Client: The target is competence protein ComK.

Target sequence: MRSRYTITKQLMSMTGYFDRYGKMCTLVTETRKTFMVDQSPLEILDESIRCIGYDLKGAMITSKRLLGNVHHCPVLVNPIHRIVLFPTKSALHEECTWFNPVHIKRTISLNNQTTITFSNGQTITIPAKLSSFNCKIKRAEHLEEMTRDSIFFIINGHDHRMKKRKKKGNHLP

Starting minibinder: MSELQLFFQDVADHLGELLPRARTARQYRRIEFLASLIIRAARNQGDPDFDDIDRLARRYRREARRRRRAAERAA

Computed backbone of the complex, before any changes:
Amino acid sequence: MRSRYTITKQLMSMTGYFDRYGKMCTLVTETRKTFMVDQSPLEILDESIRCIGYDLKGAMITSKRLLGNVHHCPVLVNPIHRIVLFPTKSALHEECTWFNPVHIKRTISLNNQTTITFSNGQTITIPAKLSSFNCKIKRAEHLEEMTRDSIFFIINGHDHRMKKRKKKGNHLP
Amino acid sequence: MSELQLFFQDVADHLGELLPRARTARQYRRIEFLASLIIRAARNQGDPDFDDIDRLARRYRREARRRRRAAERAA
């Protein structure tokens, strides 16, 4: 069991569970490995976000400003690597699972639950309705899109029009 | 036996302690959840050395599910 974990692009999901002593730990599933971490999902999130100069509280405020006041809002974890995660339920509760939508290949409904297939073929089934889960995927993808240019201009000196001309984005057919 | 196998065995043994003490649908649902975590983690290793742990966790999940449904009908 790892004592600490910093979120990488390989993260597909994180699920919180209470160990035998009542401490919340995390099962981390990356594309090539699965392991347990002696930190809660919120601790992993906050620590990973602090590594890039802000914190989980700030990231949640930003998400709510951009998406509106929605329950279980997605979070921009890493604007440089463009990692956004969303939770299935309140992160204070066991079984809350955080997903990276980039790794979700397919979702299907089975017995009033949602079965998620990741890009590497692995699956997870959660007690959520398919429409609700797909809505959360769309919100997370939207947050990533909305923050794409803003993060770029903040990093490159706060004048996004001048930096955009260097990048050469042609949107005309 | 690897350190990861020993860890999974310890968690599976913990399920064996929880199941006989459980009485409520919520307690049984929690056992099902923990068993499912072990099943997922063991299968993700892609290593037959975890097949016994996987099989044991599936046994606990199946029994917990049966008892949960019985508890829900009685409620």

Consultant: All structures and outcomes here are computed rather than measured, with each effect drawn from comparing predicted interfaces.

Client: Give me a verdict on the binder substitution L37->R: is predicted binding tighter, looser or the same?

Consultant: Much looser, by prediction. L37, on the binder's second helix, rests against the target's strand residues T15, Y17 and L27. The mutant cannot be placed reliably, so the arginine's contacts are unknown. In these surroundings it may give up a hydrophobic fit without finding partners for its charge.

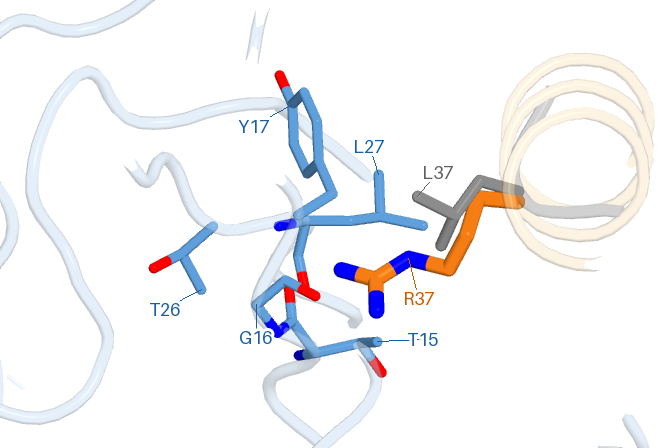
L37->R overlaid on the earlier pose near target T15, G16, Y17 and L27, with the old side chain gray, the new one orange and target residues blue. In every panel, a dashed line is a polar contact in that particular model; the description keeps to bonds found in a majority of the models.

Client: What is the expected net effect of R30->Y/A41->F/Q45->Y?

Consultant: A large predicted loss in binding. On the second helix, R30 forms a salt bridge with target E94 and a hydrogen bond to the backbone of target F18, while A41 and Q45 only graze the target. No dependable pose emerges. Lost charge or added bulk could each be responsible.

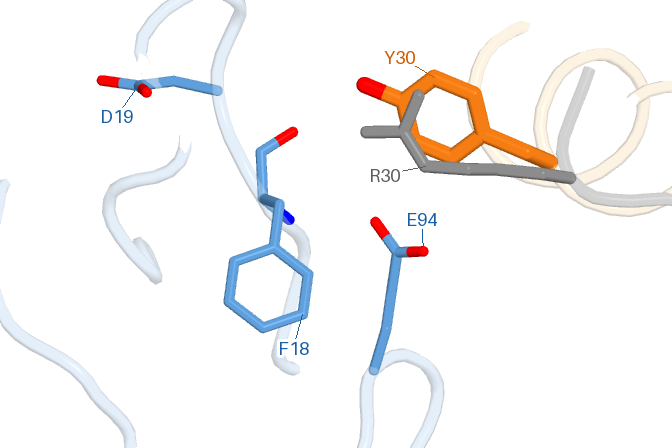
R30->Y overlaid on the earlier pose, with target F18, D19 and E94.

Client: Does F8->Y reduce the binder's predicted affinity?

Consultant: Yes, predicted affinity falls sharply, so the starting design remains the current lead. F8, on the first helix, has no consistent target contact, and the mutant's placement is uncertain. The contacts don't explain why a hydroxyl costs so much.

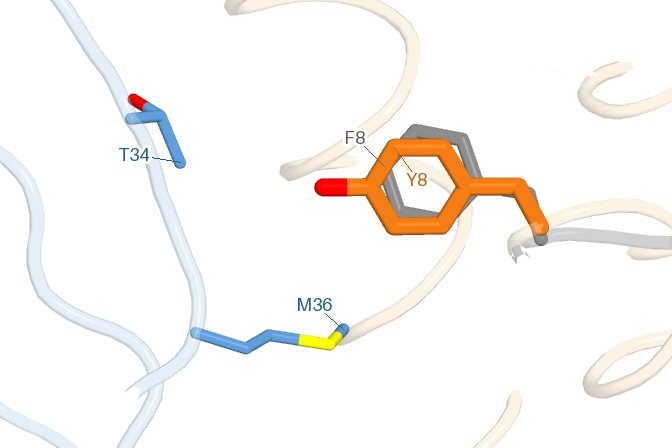
F8->Y overlaid on the earlier pose, with target T34 and M36.

Client: Can I order L37->R/I38->L/R40->Q without expecting to lose binding?

Consultant: Yes, binding is predicted to improve greatly, and this becomes the current lead. The binder shifts. R37 keeps leucine's contacts with target T15 and Y17, leaves L27, and hydrogen-bonds to target T97 and the backbones of G16 and E95. Its own backbone bonds to target Y17. L38 brushes that tyrosine, whereas I38 had no regular partner. Q40 trades arginine's hydrogen bond to target T15 for one to the backbone of T125.

Elsewhere, binder L4 and F7 gain contacts, while H14 and E17 lose their hold on target R20. Since L37->R alone fared badly, one or both companion substitutions probably help the arginine settle, perhaps by removing the neighboring charge at position 40.

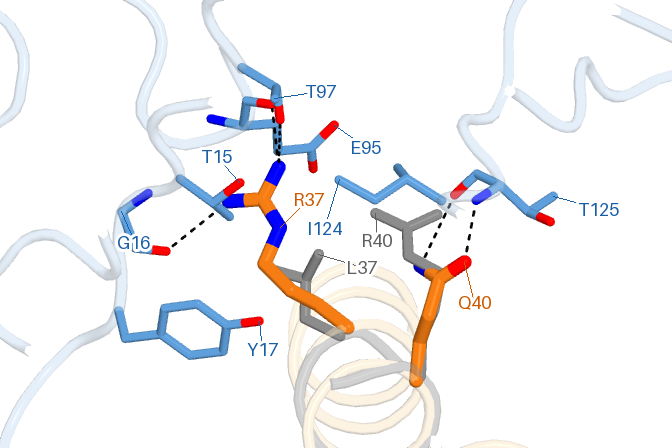
L37->R/R40->Q with the old binder overlaid on the new pose, showing target T15, G16, Y17, E95, T97 and T125.

Client: Is F7->N predicted to bind tighter, looser or the same?

Consultant: Tighter, in the prediction, so it joins the current lead. On the first helix, F7 lay against target M1, Y17, D19, C25 and M36; the smaller, polar asparagine keeps only M1 and M36. Meanwhile binder H14 reaches target G22, L38 settles onto target Y17, and N44 meets target Q122, although some other packing is lost. Removing the ring may let both helices seat better.

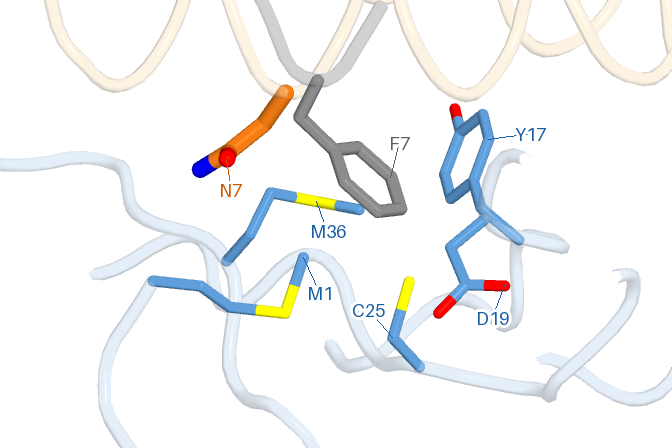
F7->N with target M1, Y17, D19, C25 and M36.

Client: What net effect should I expect from altering the current lead with V11->F/E17->K/Q45->N?

Consultant: A net loss in predicted binding. F11 keeps valine's contact with target Y17 and adds M36, K17 loses glutamate's faint contact with target R20, and N45 hydrogen-bonds to the backbone of target T34. The binder shifts, and its H14 stops packing against target F18 and G22, as does R30 against target E94. Those losses may outweigh the new contacts, but no single substitution can be blamed.

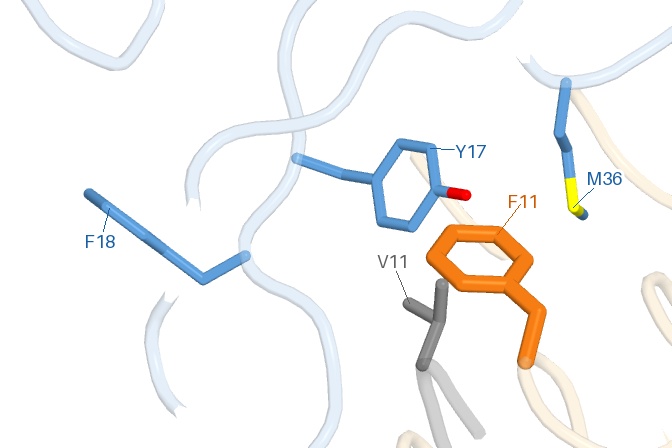
V11->F with target Y17, F18 and M36.

Client: Does R37->Q lower the modelled affinity?

Consultant: Yes, modelled affinity drops. In the current lead, R37 hydrogen-bonds to target T97 and the backbones of G16, E94 and E95. Glutamine holds on to target G16 and Y17 but loses T15 and the loop from E94 to T97. It seems to lack the reach of arginine, whose guanidinium group can donate hydrogen bonds in several directions.

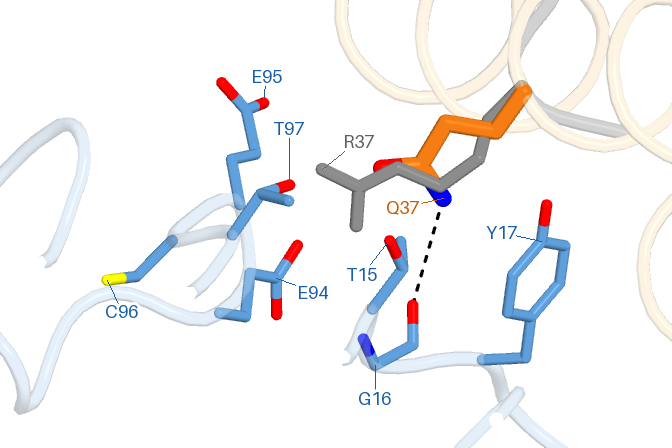
R37->Q with target T15, G16, Y17, E94, E95 and T97.

Client: Could I order H14->Y/R37->Y/A41->L and expect to keep binding?

Consultant: No, binding is predicted to drop steeply. Binder H14 normally lies against target F18, D19 and G22, R37 links the target's strand and loop, and A41 skims target Y17 and L27. The mutant has no trustworthy pose. Tyrosine is unlikely to reproduce arginine's bonds, though extra bulk at 14 or 41 may also matter.

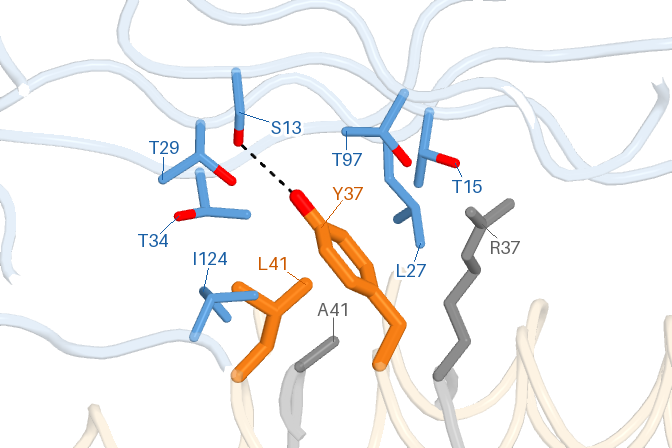
R37->Y/A41->L with target T15, L27, T29, T34, T97 and I124.

Client: What is the predicted verdict on R37->N: tighter, looser or the same?

Consultant: Far looser, as computed. Asparagine makes none of arginine's hydrogen bonds and touches target I124 instead. Binder Q40 gains a bond to target T123, but binder L4, H14 and L34 lose contact with target F35, G22 and F18 respectively. Polarity without length appears insufficient here.

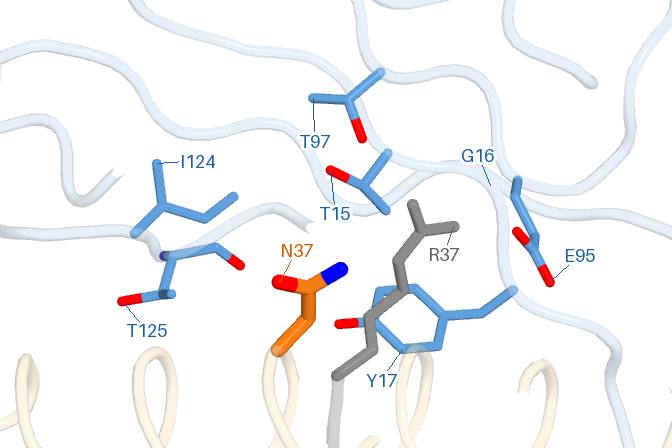
R37->N with target T15, G16, Y17, E95, T97 and I124.

Client: On balance, what is Q45->L expected to do to binding?

Consultant: It brings a large predicted loss. Glutamine and leucine alike only graze target T34 from the second helix, and binder H14 loses target G22. Leucine may be poorly suited to a spot with so little to pack against, but these small contact changes don't account for the size of the drop.

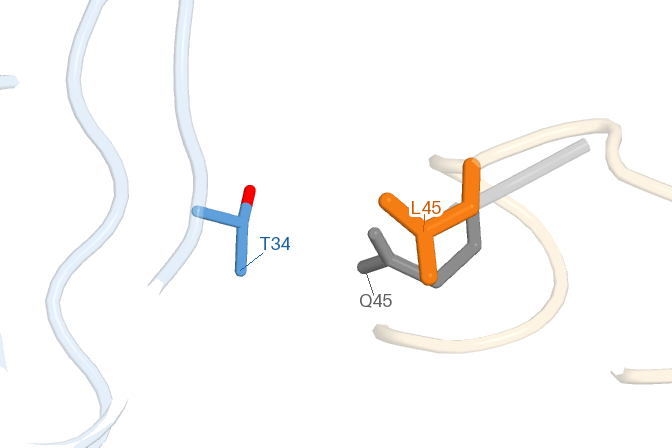
Q45->L with target T34.

Client: Does L38->I reduce predicted affinity for ComK?

Consultant: Yes, the predicted reduction is large. L38 rests on target Y17, whereas isoleucine meets target M36 with the binder in a different pose. The two side chains are equally large and both hydrophobic, so shape is the likely issue: isoleucine branches closer to the backbone.

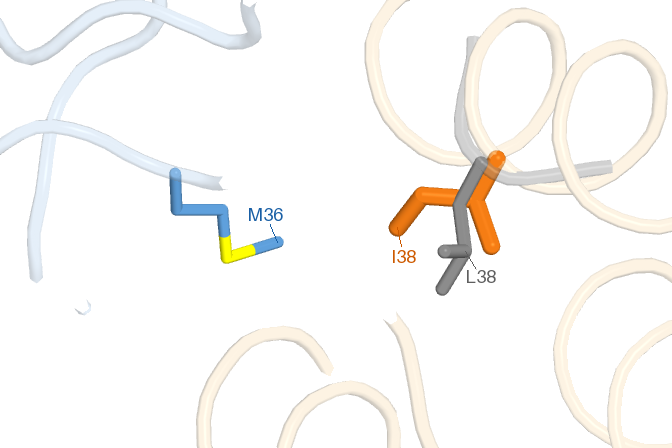
L38->I with the old binder overlaid on the new pose, showing target M36.

Client: Going by the predictions, can I order L6->E/Q40->R/A42->V without losing binding?

Consultant: No, expect much weaker binding. Binder L6 and A42 have no lasting target contacts, while Q40 lies against target T125 and bonds to its backbone. The mutant finds no convincing placement. It pairs R40 with R37, as the lone L37->R mutant did, which suggests these arginines conflict, although the other substitutions could contribute.

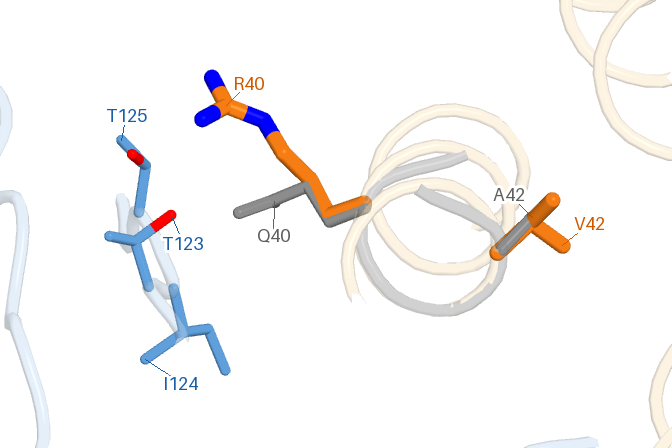
Q40->R/A42->V overlaid on the earlier pose, with target T123, I124 and T125.

Client: And F8->Y on the current lead: tighter, looser or the same in the prediction?

Consultant: About the same predicted binding, so F8 stays. It now touches target L27, and tyrosine does likewise, presumably through the ring they share. The same substitution was very costly in the starting design, so tolerance here depends on the rest of the binder.

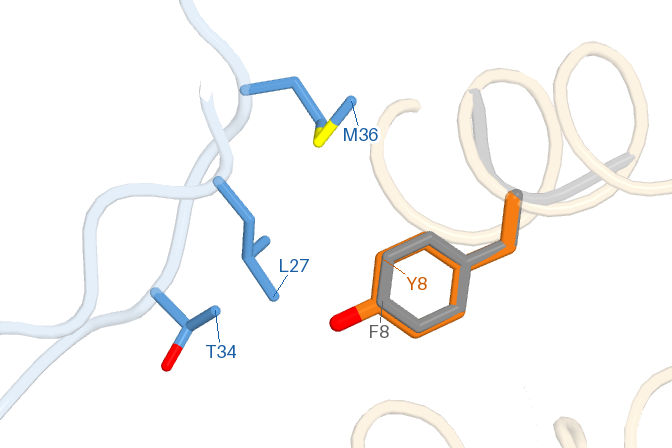
F8->Y with target L27, T34 and M36.

Client: What net change in binding is computed for R37->H?

Consultant: A large computed loss. The binder adopts another pose, with histidine against target L27 and I124 and hydrogen-bonded to T29. Arginine's whole network is gone, probably because the compact ring cannot span from target G16 to the loop around E95.

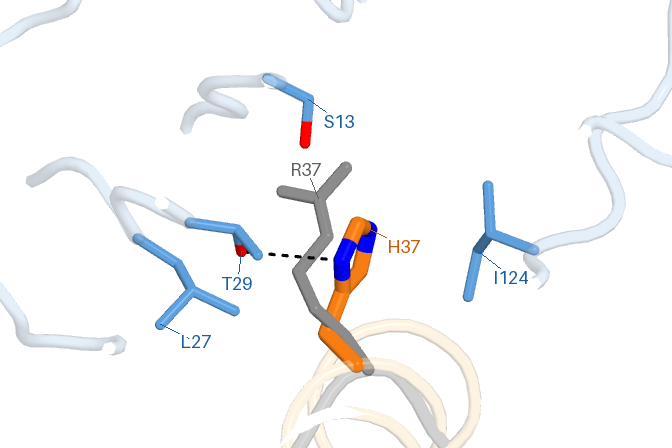
R37->H with the old binder overlaid on the new pose, showing target S13, L27, T29 and I124.

Client: Does R37->S weaken the expected affinity?

Consultant: Yes, expected affinity is far lower. Serine stays against target Y17 and adds a hydrogen bond to it, but loses target T15, G16, E94, E95 and T97. New packing by binder V11 and Q40 apparently cannot make up for so short a side chain.

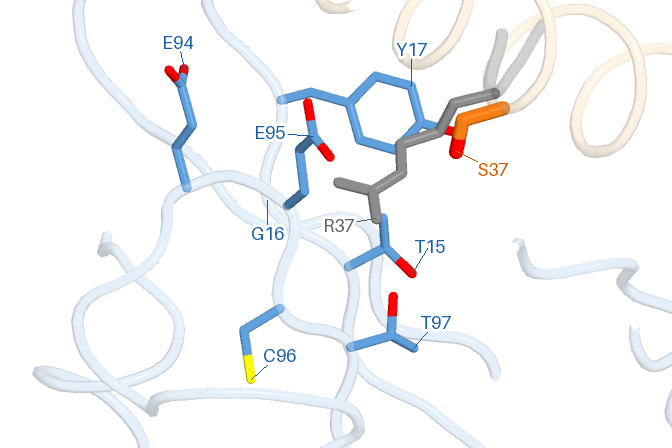
R37->S with target T15, G16, Y17, E94, E95 and T97.

Client: If I order E3->T/H14->K/L38->K, is binding expected to hold?

Consultant: No, predicted binding falls a long way. In the current lead, E3 bonds to the backbone of target M1, H14 covers target F18, D19 and G22, and L38 meets target Y17. The mutant's position is too uncertain to assign contacts. Flexible, charged lysines may be poor replacements at packing sites, but the effects can't be separated.

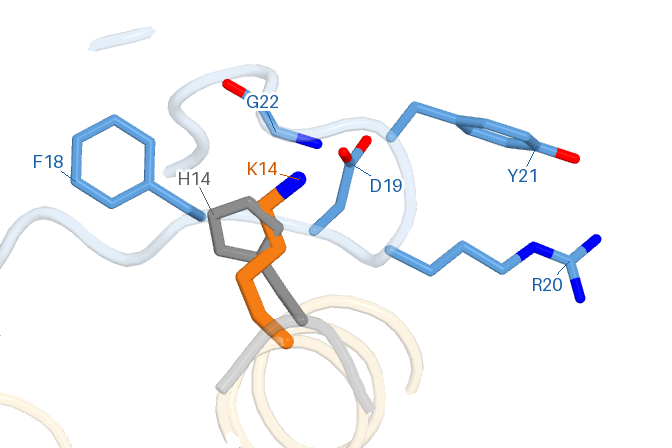
H14->K overlaid on the earlier pose, with target F18, D19, R20, Y21 and G22.

Client: Your verdict on A41->V: tighter, looser or unchanged predicted binding?

Consultant: Much looser, by prediction. A41, a helical turn from R37, lightly touches target Y17 and L27, and with valine no reliable pose is found. There may be room for only a methyl group, and valine also favors helices less than alanine does.

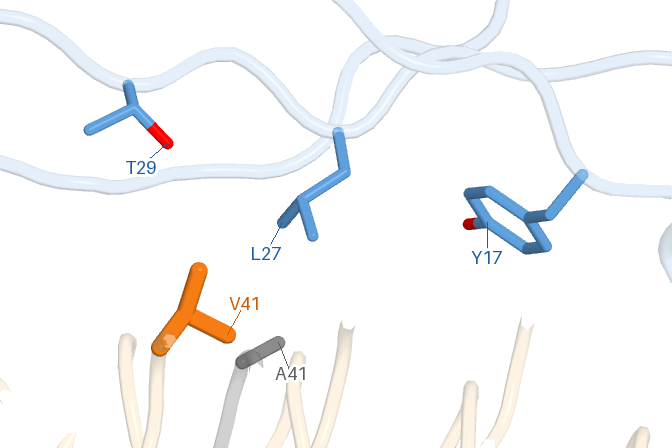
A41->V with target Y17, L27 and T29.

Client: Which design comes out best overall?

Consultant: The one carrying F7->N/L37->R/I38->L/R40->Q. It is predicted to bind far better than the start, and its interface is modelled with confidence.

Final sequence: MSELQLNFQDVADHLGELLPRARTARQYRRIEFLASRLIQAARNQGDPDFDDIDRLARRYRREARRRRRAAERAA

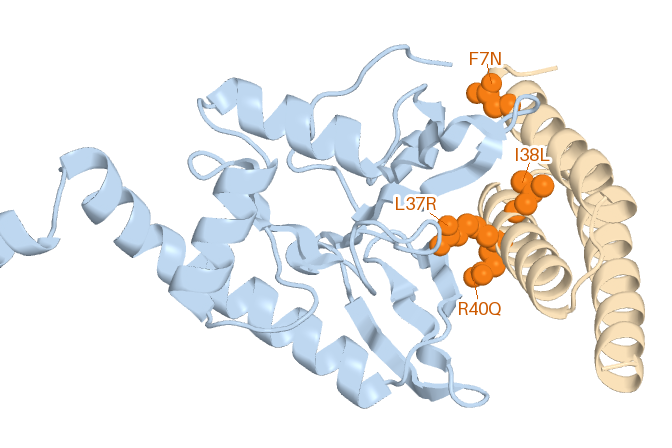
The whole final complex, with the target pale blue, the binder pale orange and side chains that differ from the start as orange spheres.

Client: So what does ComK want from a binder?

Consultant: The predictions favor arginine at binder position 37, linking the target's T15, G16 and Y17 to its loop at E94, E95 and T97. That preference appears alongside leucine at 38, against target Y17, and glutamine at 40, bonded to the backbone of target T125. They also favor asparagine over phenylalanine at 7, alanine over valine at 41 and glutamine over leucine at 45. In this setting, position 8 accepts phenylalanine or tyrosine.

The modelled interface also includes binder H14 against target F18, D19 and G22, and binder R30 salt-bridged to target E94, though neither is changed alone. The predictions argue against shorter side chains at 37, branching near the backbone at 38 or 41 and, more tentatively, arginines at both 37 and 40.